Engineer: The target is a bacterial DUF1330 domain-containing protein, possibly one domain of a longer chain, and the binder is a helical minibinder of 77 residues.

Target sequence: MKGYWIAQSDVKDEAGHALYVKAAVEYLKRQGAKTLVVYRGRYEVVEGAPRSRQLVQEFPDYETALAAYHSEEYREIRKLRADTADVDLVIVEGVAPLL

Starting binder: GAKKAIDKLEELIDENNASSKFYKLLEVLYLYEDDDEFALEAIKEFLENNELNEELRKALEEVAKAYEEEIEEKKQQ

In silico complex, binder last:
């Protein structure tokens, strides 16, 4: 079963945040991540007050997704976004694909 | 290829006072590099809908051209 990073963010400093994204993507690809949802233009808030950007990344399994976040390398990368964005991030296990 | 064109674009950003929307485009390109047609469409939409100084515009057009060439090369395989 796959693991997922589900992130919602509001960016305060776009120039600084782009530096984080570049570093994070390079690292996360090495961990086996695939981007399933990226914030290109269109979305609709149908209920609640979510943050303005949605990102979903898929990992080979939950353990990999969790380990990617808690690694020393990611902790250093995360510092790049400490003041650039407000981020809600949840890491979850998915279900088996339908046949 | 497109990676070299993006590297050159990045070198020009600090000199040209890029917009927040431009940095957002860069993030999208970093996040989803496995689909050249997606990347090209995102760049074309940006060029059509946003102001950009001439130096950054030319550099971004070179990125689009690099993606077009990669797409055409894949069709010939």
């Amino acid at each position: 079963m796959k693991g997922y990073w589900i992130a919602q963010s509001d960016v305060k400093d776009e120039a600084g945040h782009a530096l984080y994204v570049k570093a994070a993507v390079e690292y996360l690809k090495r961990q086996g991540a695939k981007t399933l949802v990226v914030y290109r233009g269109r979305y609709e808030v149908v209920e609640g007050a979510p943050r303005s950007r949605q990102l979903v990344q898929e990992f080979p399994d939950y353990e990999t997704a969790l380990a990617a976040y808690h690694s020393e390398e990611y902790r250093e990368i995360r510092k790049l976004r400490a003041d650039t964005a407000d981020v809600d991030l949840v890491i979850v296990e998915g279900v088996a694909p339908l046949l | 290829g497109a990676k070299k064109a993006i590297d050159k674009l990045e070198e020009l950003i600090d000199e040209n006072n890029a917009s927040s929307k431009f940095y957002k485009l860069l993030e999208v390109l970093y996040l989803y590099e496995d689909d050249d047609e997606f990347a090209l469409e995102a760049i074309k939409e940006f060029l059509e809908n946003n102001e950009l100084n001439e130096e950054l515009r030319k550099a971004l057009e070179e990125v689009a051209k690099a993606y077009e060439e990669e797409i055409e090369e894949k069709k010939q395989q």

Where is the site?

Analyst: It spans the target's helical stretch from E14 to K29, strand residues including R53 and L55, and a loop carrying V38, Y39 and R40. The binder's second helix lies across it, flanked by the first and third. All structures and binding outcomes here are computed predictions, not measurements.

Engineer: Take E27D, in the binder's second helix. The glutamate lies against target H17, A18, V21 and Y39, hydrogen-bonds to Y39 and forms a salt bridge with R53, despite the nearby negative charge of E14.

Analyst: Predicted binding is sharply reduced from the start. Aspartate keeps the hydrogen bond and salt bridge but loses target H17 and A18. Being a carbon shorter, it probably fills the space less well.

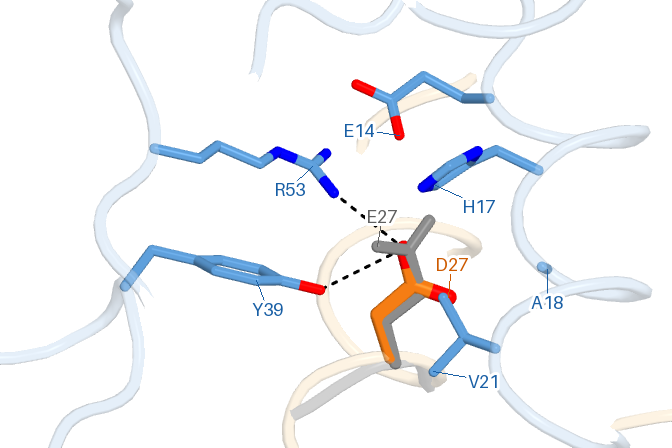
Binder E27D near target E14, H17, A18, V21, Y39 and R53, with the old side chain gray, the new one orange and target residues blue. Dashes in these pictures mark polar contacts in a single prediction; a bond that most other predictions lack is treated as absent in the text.

Engineer: What about E45N, in the third helix, where the glutamate forms a salt bridge with target R40?

Analyst: That reduces predicted binding. Asparagine makes no lasting contact with the target, and the likely cost is the missing charge opposite the arginine.

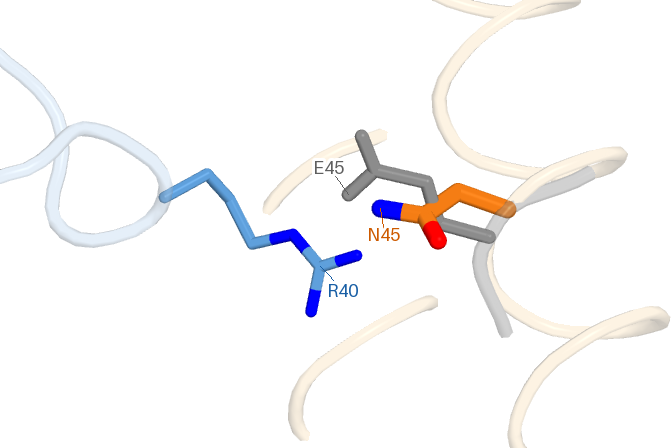
Binder E45N beside target R40.

Engineer: Y30I replaces a second-helix tyrosine that rests on target V21 and K22.

Analyst: Predicted binding is greatly reduced. Isoleucine touches target K22 and V25 but leaves V21, while binder Y23 loses target A18 and binder E27 loses H17. The broad ring seems to seat this helix in a way a smaller, branched side chain cannot.

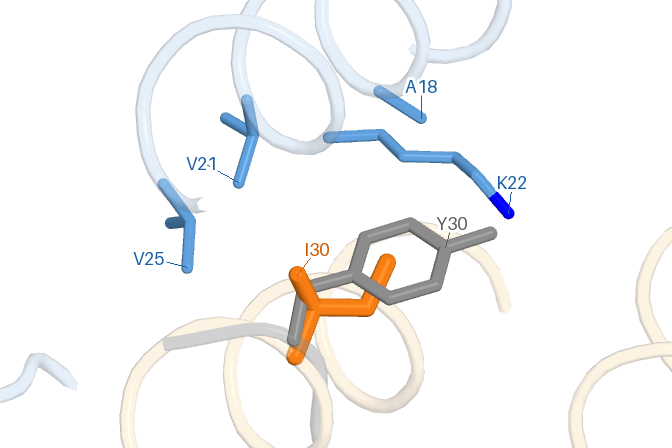
Binder Y30I with target A18, V21, K22 and V25.

Engineer: And N16F, in the first helix? The asparagine has no stable contact with the target.

Analyst: Predicted binding is essentially unchanged. Phenylalanine makes none either, so its hydrophobic surface presumably has no partner. The starting design remains the incumbent.

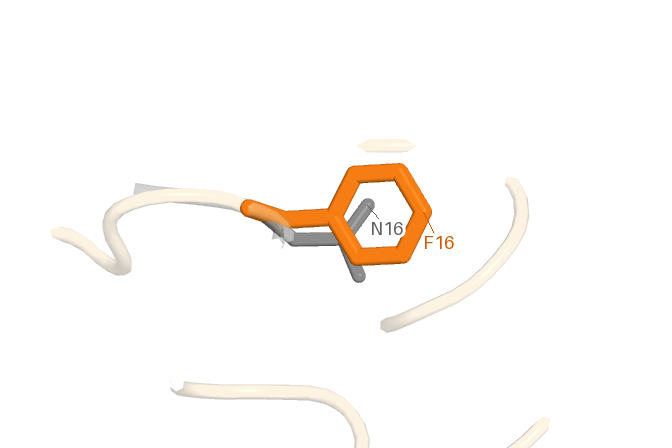
Binder N16F, with no target residue near enough to draw.

Engineer: E45I puts a hydrophobic residue in place of the glutamate paired with target R40.

Analyst: The mutant has reduced predicted binding. Isoleucine only grazes the arginine. Both uncharged replacements give up the salt bridge, which points to charge as the useful feature.

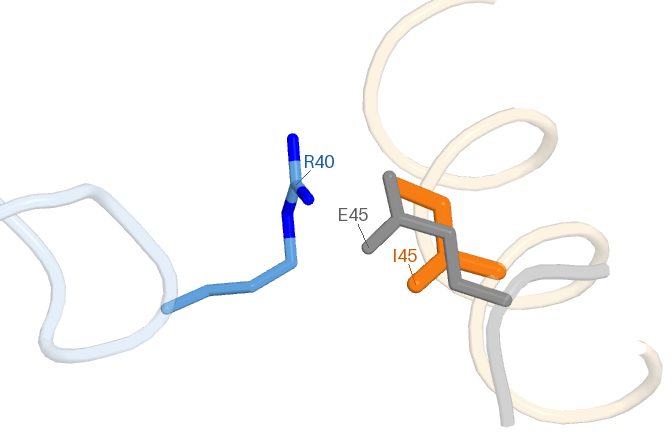
Binder E45I next to target R40.

Engineer: How does E10Y fare? This first-helix glutamate lies against target K22 and forms a salt bridge with it.

Analyst: Predicted binding is reduced. Tyrosine touches target A18, L19 and K22 and hydrogen-bonds to the backbone of the first two. But the salt bridge is gone, and binder Y30 loses target V21. The added contacts apparently do not repay those losses.

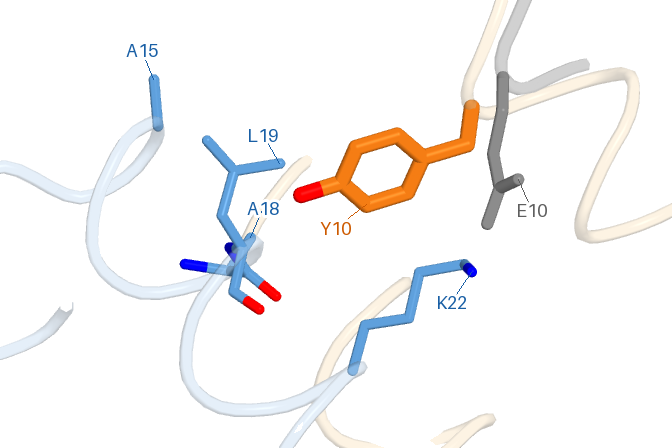
Binder Y10, from E10Y, with target A15, A18, L19 and K22.

Engineer: S20R changes a serine early in the second helix that touches target E14.

Analyst: It leaves predicted binding about the same. Arginine adds a salt bridge with target E14 and a hydrogen bond to the backbone of V11. At the rim of a site, such bonds may gain little over bonds to water.

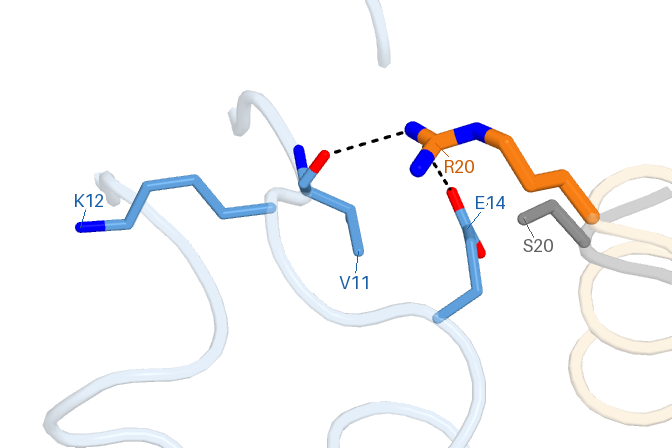
Binder S20R near target V11, K12 and E14.

Engineer: Then A42Q, where a third-helix alanine sits against target R40?

Analyst: Here predicted binding is reduced. Glutamine keeps that contact and adds a hydrogen bond, but binder F38 loses target V38 and R40. The larger side chain may crowd this corner.

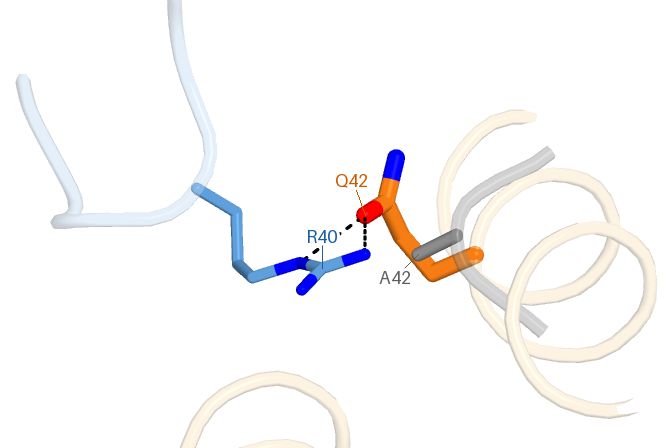
Binder A42Q and target R40.

Engineer: E45D shortens the acid that pairs with target R40.

Analyst: Predicted binding is effectively unchanged, so glutamate stays. Aspartate preserves the salt bridge. Together with asparagine and isoleucine, it suggests that this position needs a negative charge but is flexible about length.

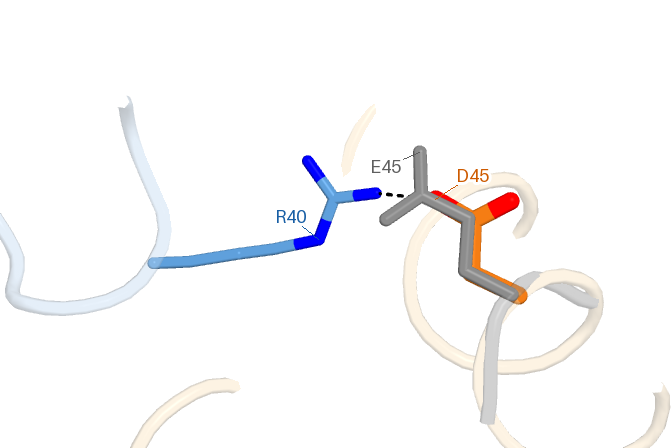
Binder E45D alongside target R40.

Engineer: What does L31P do? This second-helix leucine nestles among target V21, V25, V38, Y39 and L55, with a backbone hydrogen bond to T35.

Analyst: There is a large reduction in predicted binding. Of those partners, proline retains only V25. It probably leaves the hydrophobic pocket underfilled, and its lack of a backbone NH may also distort the helix.

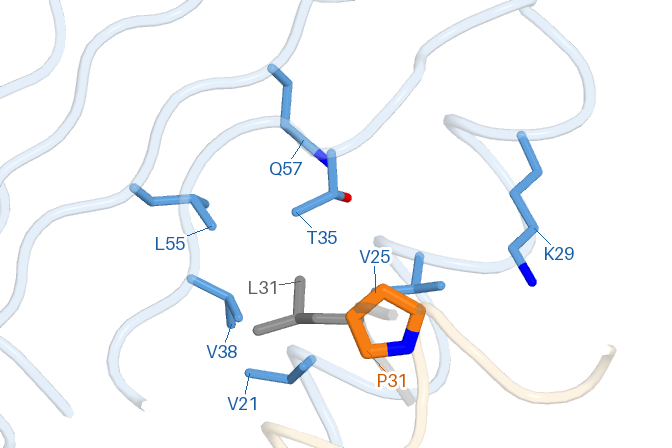
Binder L31P among target V21, V25, K29, T35, V38, L55 and Q57.

Engineer: S20P puts proline in place of the serine touching target E14.

Analyst: Predicted binding is improved, and this mutant becomes the incumbent. Proline still touches target E14, and binder K24 now does too. Proline often suits the first turn of a helix, where its missing NH costs little, so it may steady the helix start. That would also explain why arginine's extra bonds do not give the same benefit.

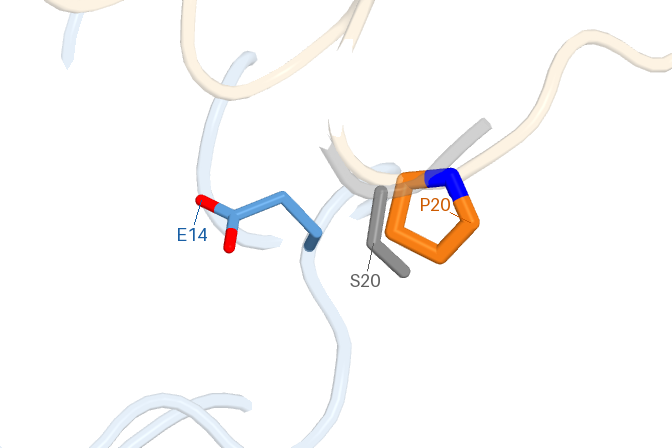
Binder S20P against target E14.

Engineer: With P20 in place, consider K24E. The lysine, in the second helix, touches target E14 and R53, and shares the arginine's positive charge.

Analyst: Relative to the incumbent, predicted binding is reduced. Glutamate forms a salt bridge with target R53 and touches Y39, but loses E14, and binder D34 loses its salt bridge to target K29. Another acid may be unwelcome so near target E14 and binder E27, though the contacts do not settle the cause.

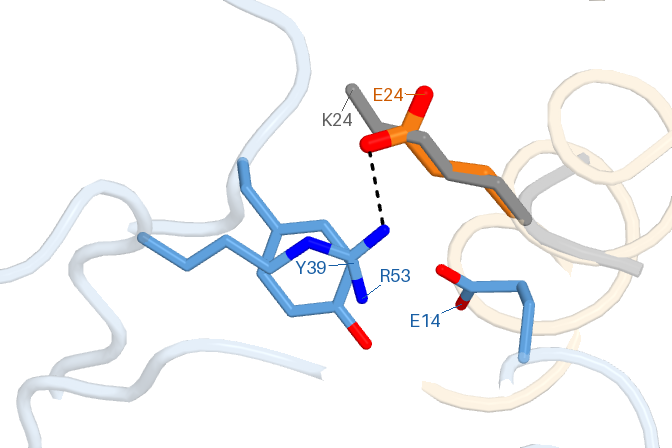
Binder K24E with target E14, Y39 and R53.

Engineer: F38N swaps out a third-helix phenylalanine that, in the incumbent, only brushes target R40.

Analyst: Predicted binding is greatly improved, making this the incumbent, with P20 and N38. Asparagine itself hardly reaches the arginine, but binder Y32 now lies against target R40 and hydrogen-bonds to it. Binder E33 also gains target V25 while losing its salt bridge to K29. Removing the bulky ring plausibly lets Y32 settle against the arginine.

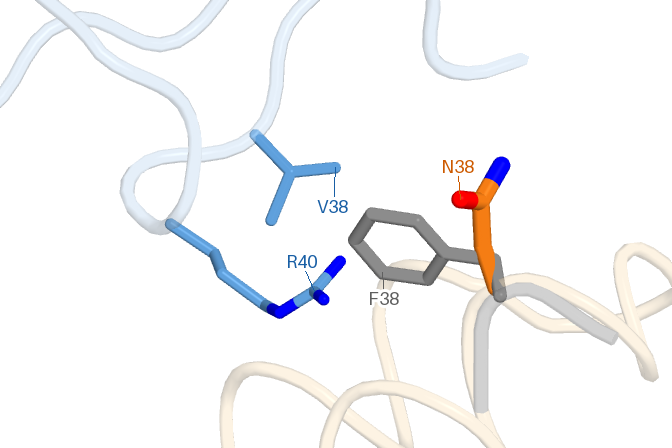
Binder F38N near target V38 and R40.

Engineer: N38Q lengthens that asparagine, with its faint contact to target R40.

Analyst: Predicted binding stays about level, and N38 is kept. Glutamine hydrogen-bonds to the arginine without evident benefit. That fits the idea that losing the ring matters more than which amide replaces it.

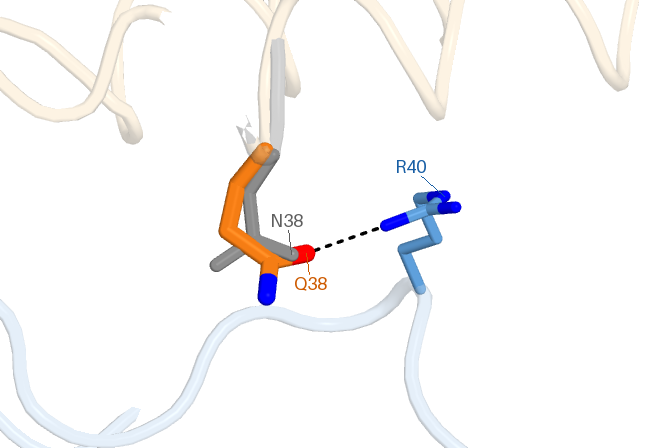
Binder N38Q beside target R40.

Engineer: And V28L? The valine, in the second helix, rests against target V38, Y39 and R40.

Analyst: Predicted binding is much the same, so valine stays. Leucine touches the same residues, while binder E41 gains target R40 and binder E27 loses target H17. This spot seems to accept either aliphatic side chain.

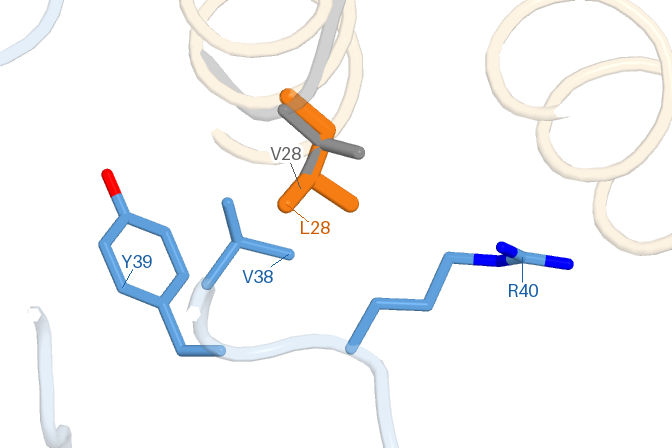
Binder V28L against target V38, Y39 and R40.

Engineer: E27K reverses the charge of the glutamate that bonds to target Y39 and R53, touches H17, A18 and V21, and sits near E14.

Analyst: The reduction in predicted binding is large. Lysine forms a salt bridge with target E14 and keeps H17, A18 and V21, but loses Y39 and brings a positive charge near R53. Pairing with Y39 and R53 appears to be worth much more than pairing with E14.

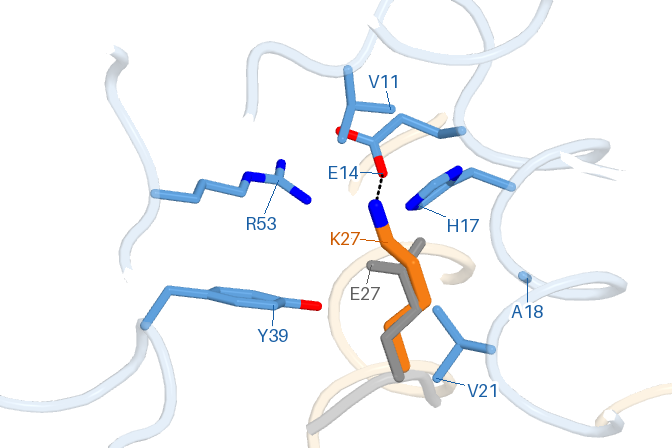
Binder E27K among target V11, E14, H17, A18, V21, Y39 and R53.

Engineer: What about E27P, replacing the same glutamate and its links to target Y39 and R53?

Analyst: Predicted binding is heavily reduced. Proline touches only target A18 and V21, and binder P20 and Y23 lose contacts too. Both polar bonds are gone, and a proline in mid-helix probably bends it, unlike one at its start.

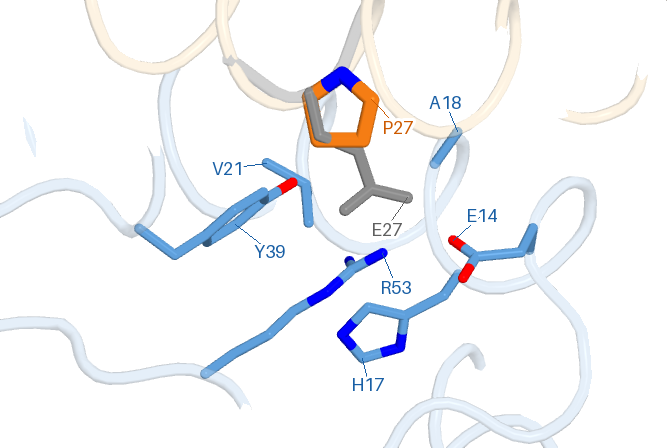
Binder E27P with target E14, H17, A18, V21, Y39 and R53.

Engineer: How does E27D fare on the incumbent with P20 and N38? The glutamate has the same target partners as at the start.

Analyst: Predicted binding is reduced, though less steeply than on the starting design. Aspartate keeps the salt bridge to target R53 and touches V21 and Y39, but loses H17, A18 and the hydrogen bond to Y39. Binder K24 also loses target E14 and R53. Charge alone again seems insufficient without glutamate's reach.

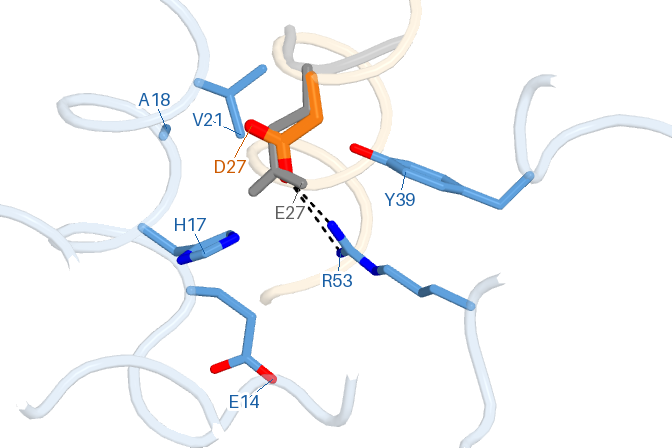
Binder E27D in the design carrying P20 and N38, near target E14, H17, A18, V21, Y39 and R53.

Engineer: Which design is best overall?

Analyst: The one carrying S20P and F38N. Its predicted binding is greatly improved over the start, and its interface is modelled with confidence.

Final binder: GAKKAIDKLEELIDENNASPKFYKLLEVLYLYEDDDENALEAIKEFLENNELNEELRKALEEVAKAYEEEIEEKKQQ

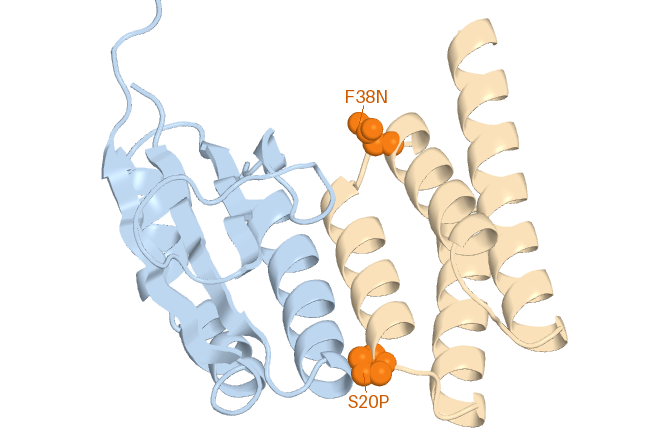
The final complex, with the target pale blue, the binder pale orange and the side chains that differ from the start as orange spheres.

Engineer: So what does this target want from a binder?

Analyst: The predictions favor an unbroken second helix with glutamate at 27 reaching target Y39 and R53, an aromatic ring at 30 over V21 and K22, and leucine at 31 in the hydrophobic pocket. Valine or leucine serves at 28. Around that core, they favor glutamate at 10 facing target K22, either acid at 45 facing R40, proline at 20 and lysine over glutamate at 24. Near target R40, they prefer a small residue at 42 and an amide at 38, which appears to leave room for binder Y32.

They disfavor shortening or reversing the acid at 27, neutralizing those at 10 and 45, placing proline at 27 or 31, and crowding target R40. An added hydrogen bond or salt bridge does not by itself improve predicted binding, especially when existing contacts are lost to make it.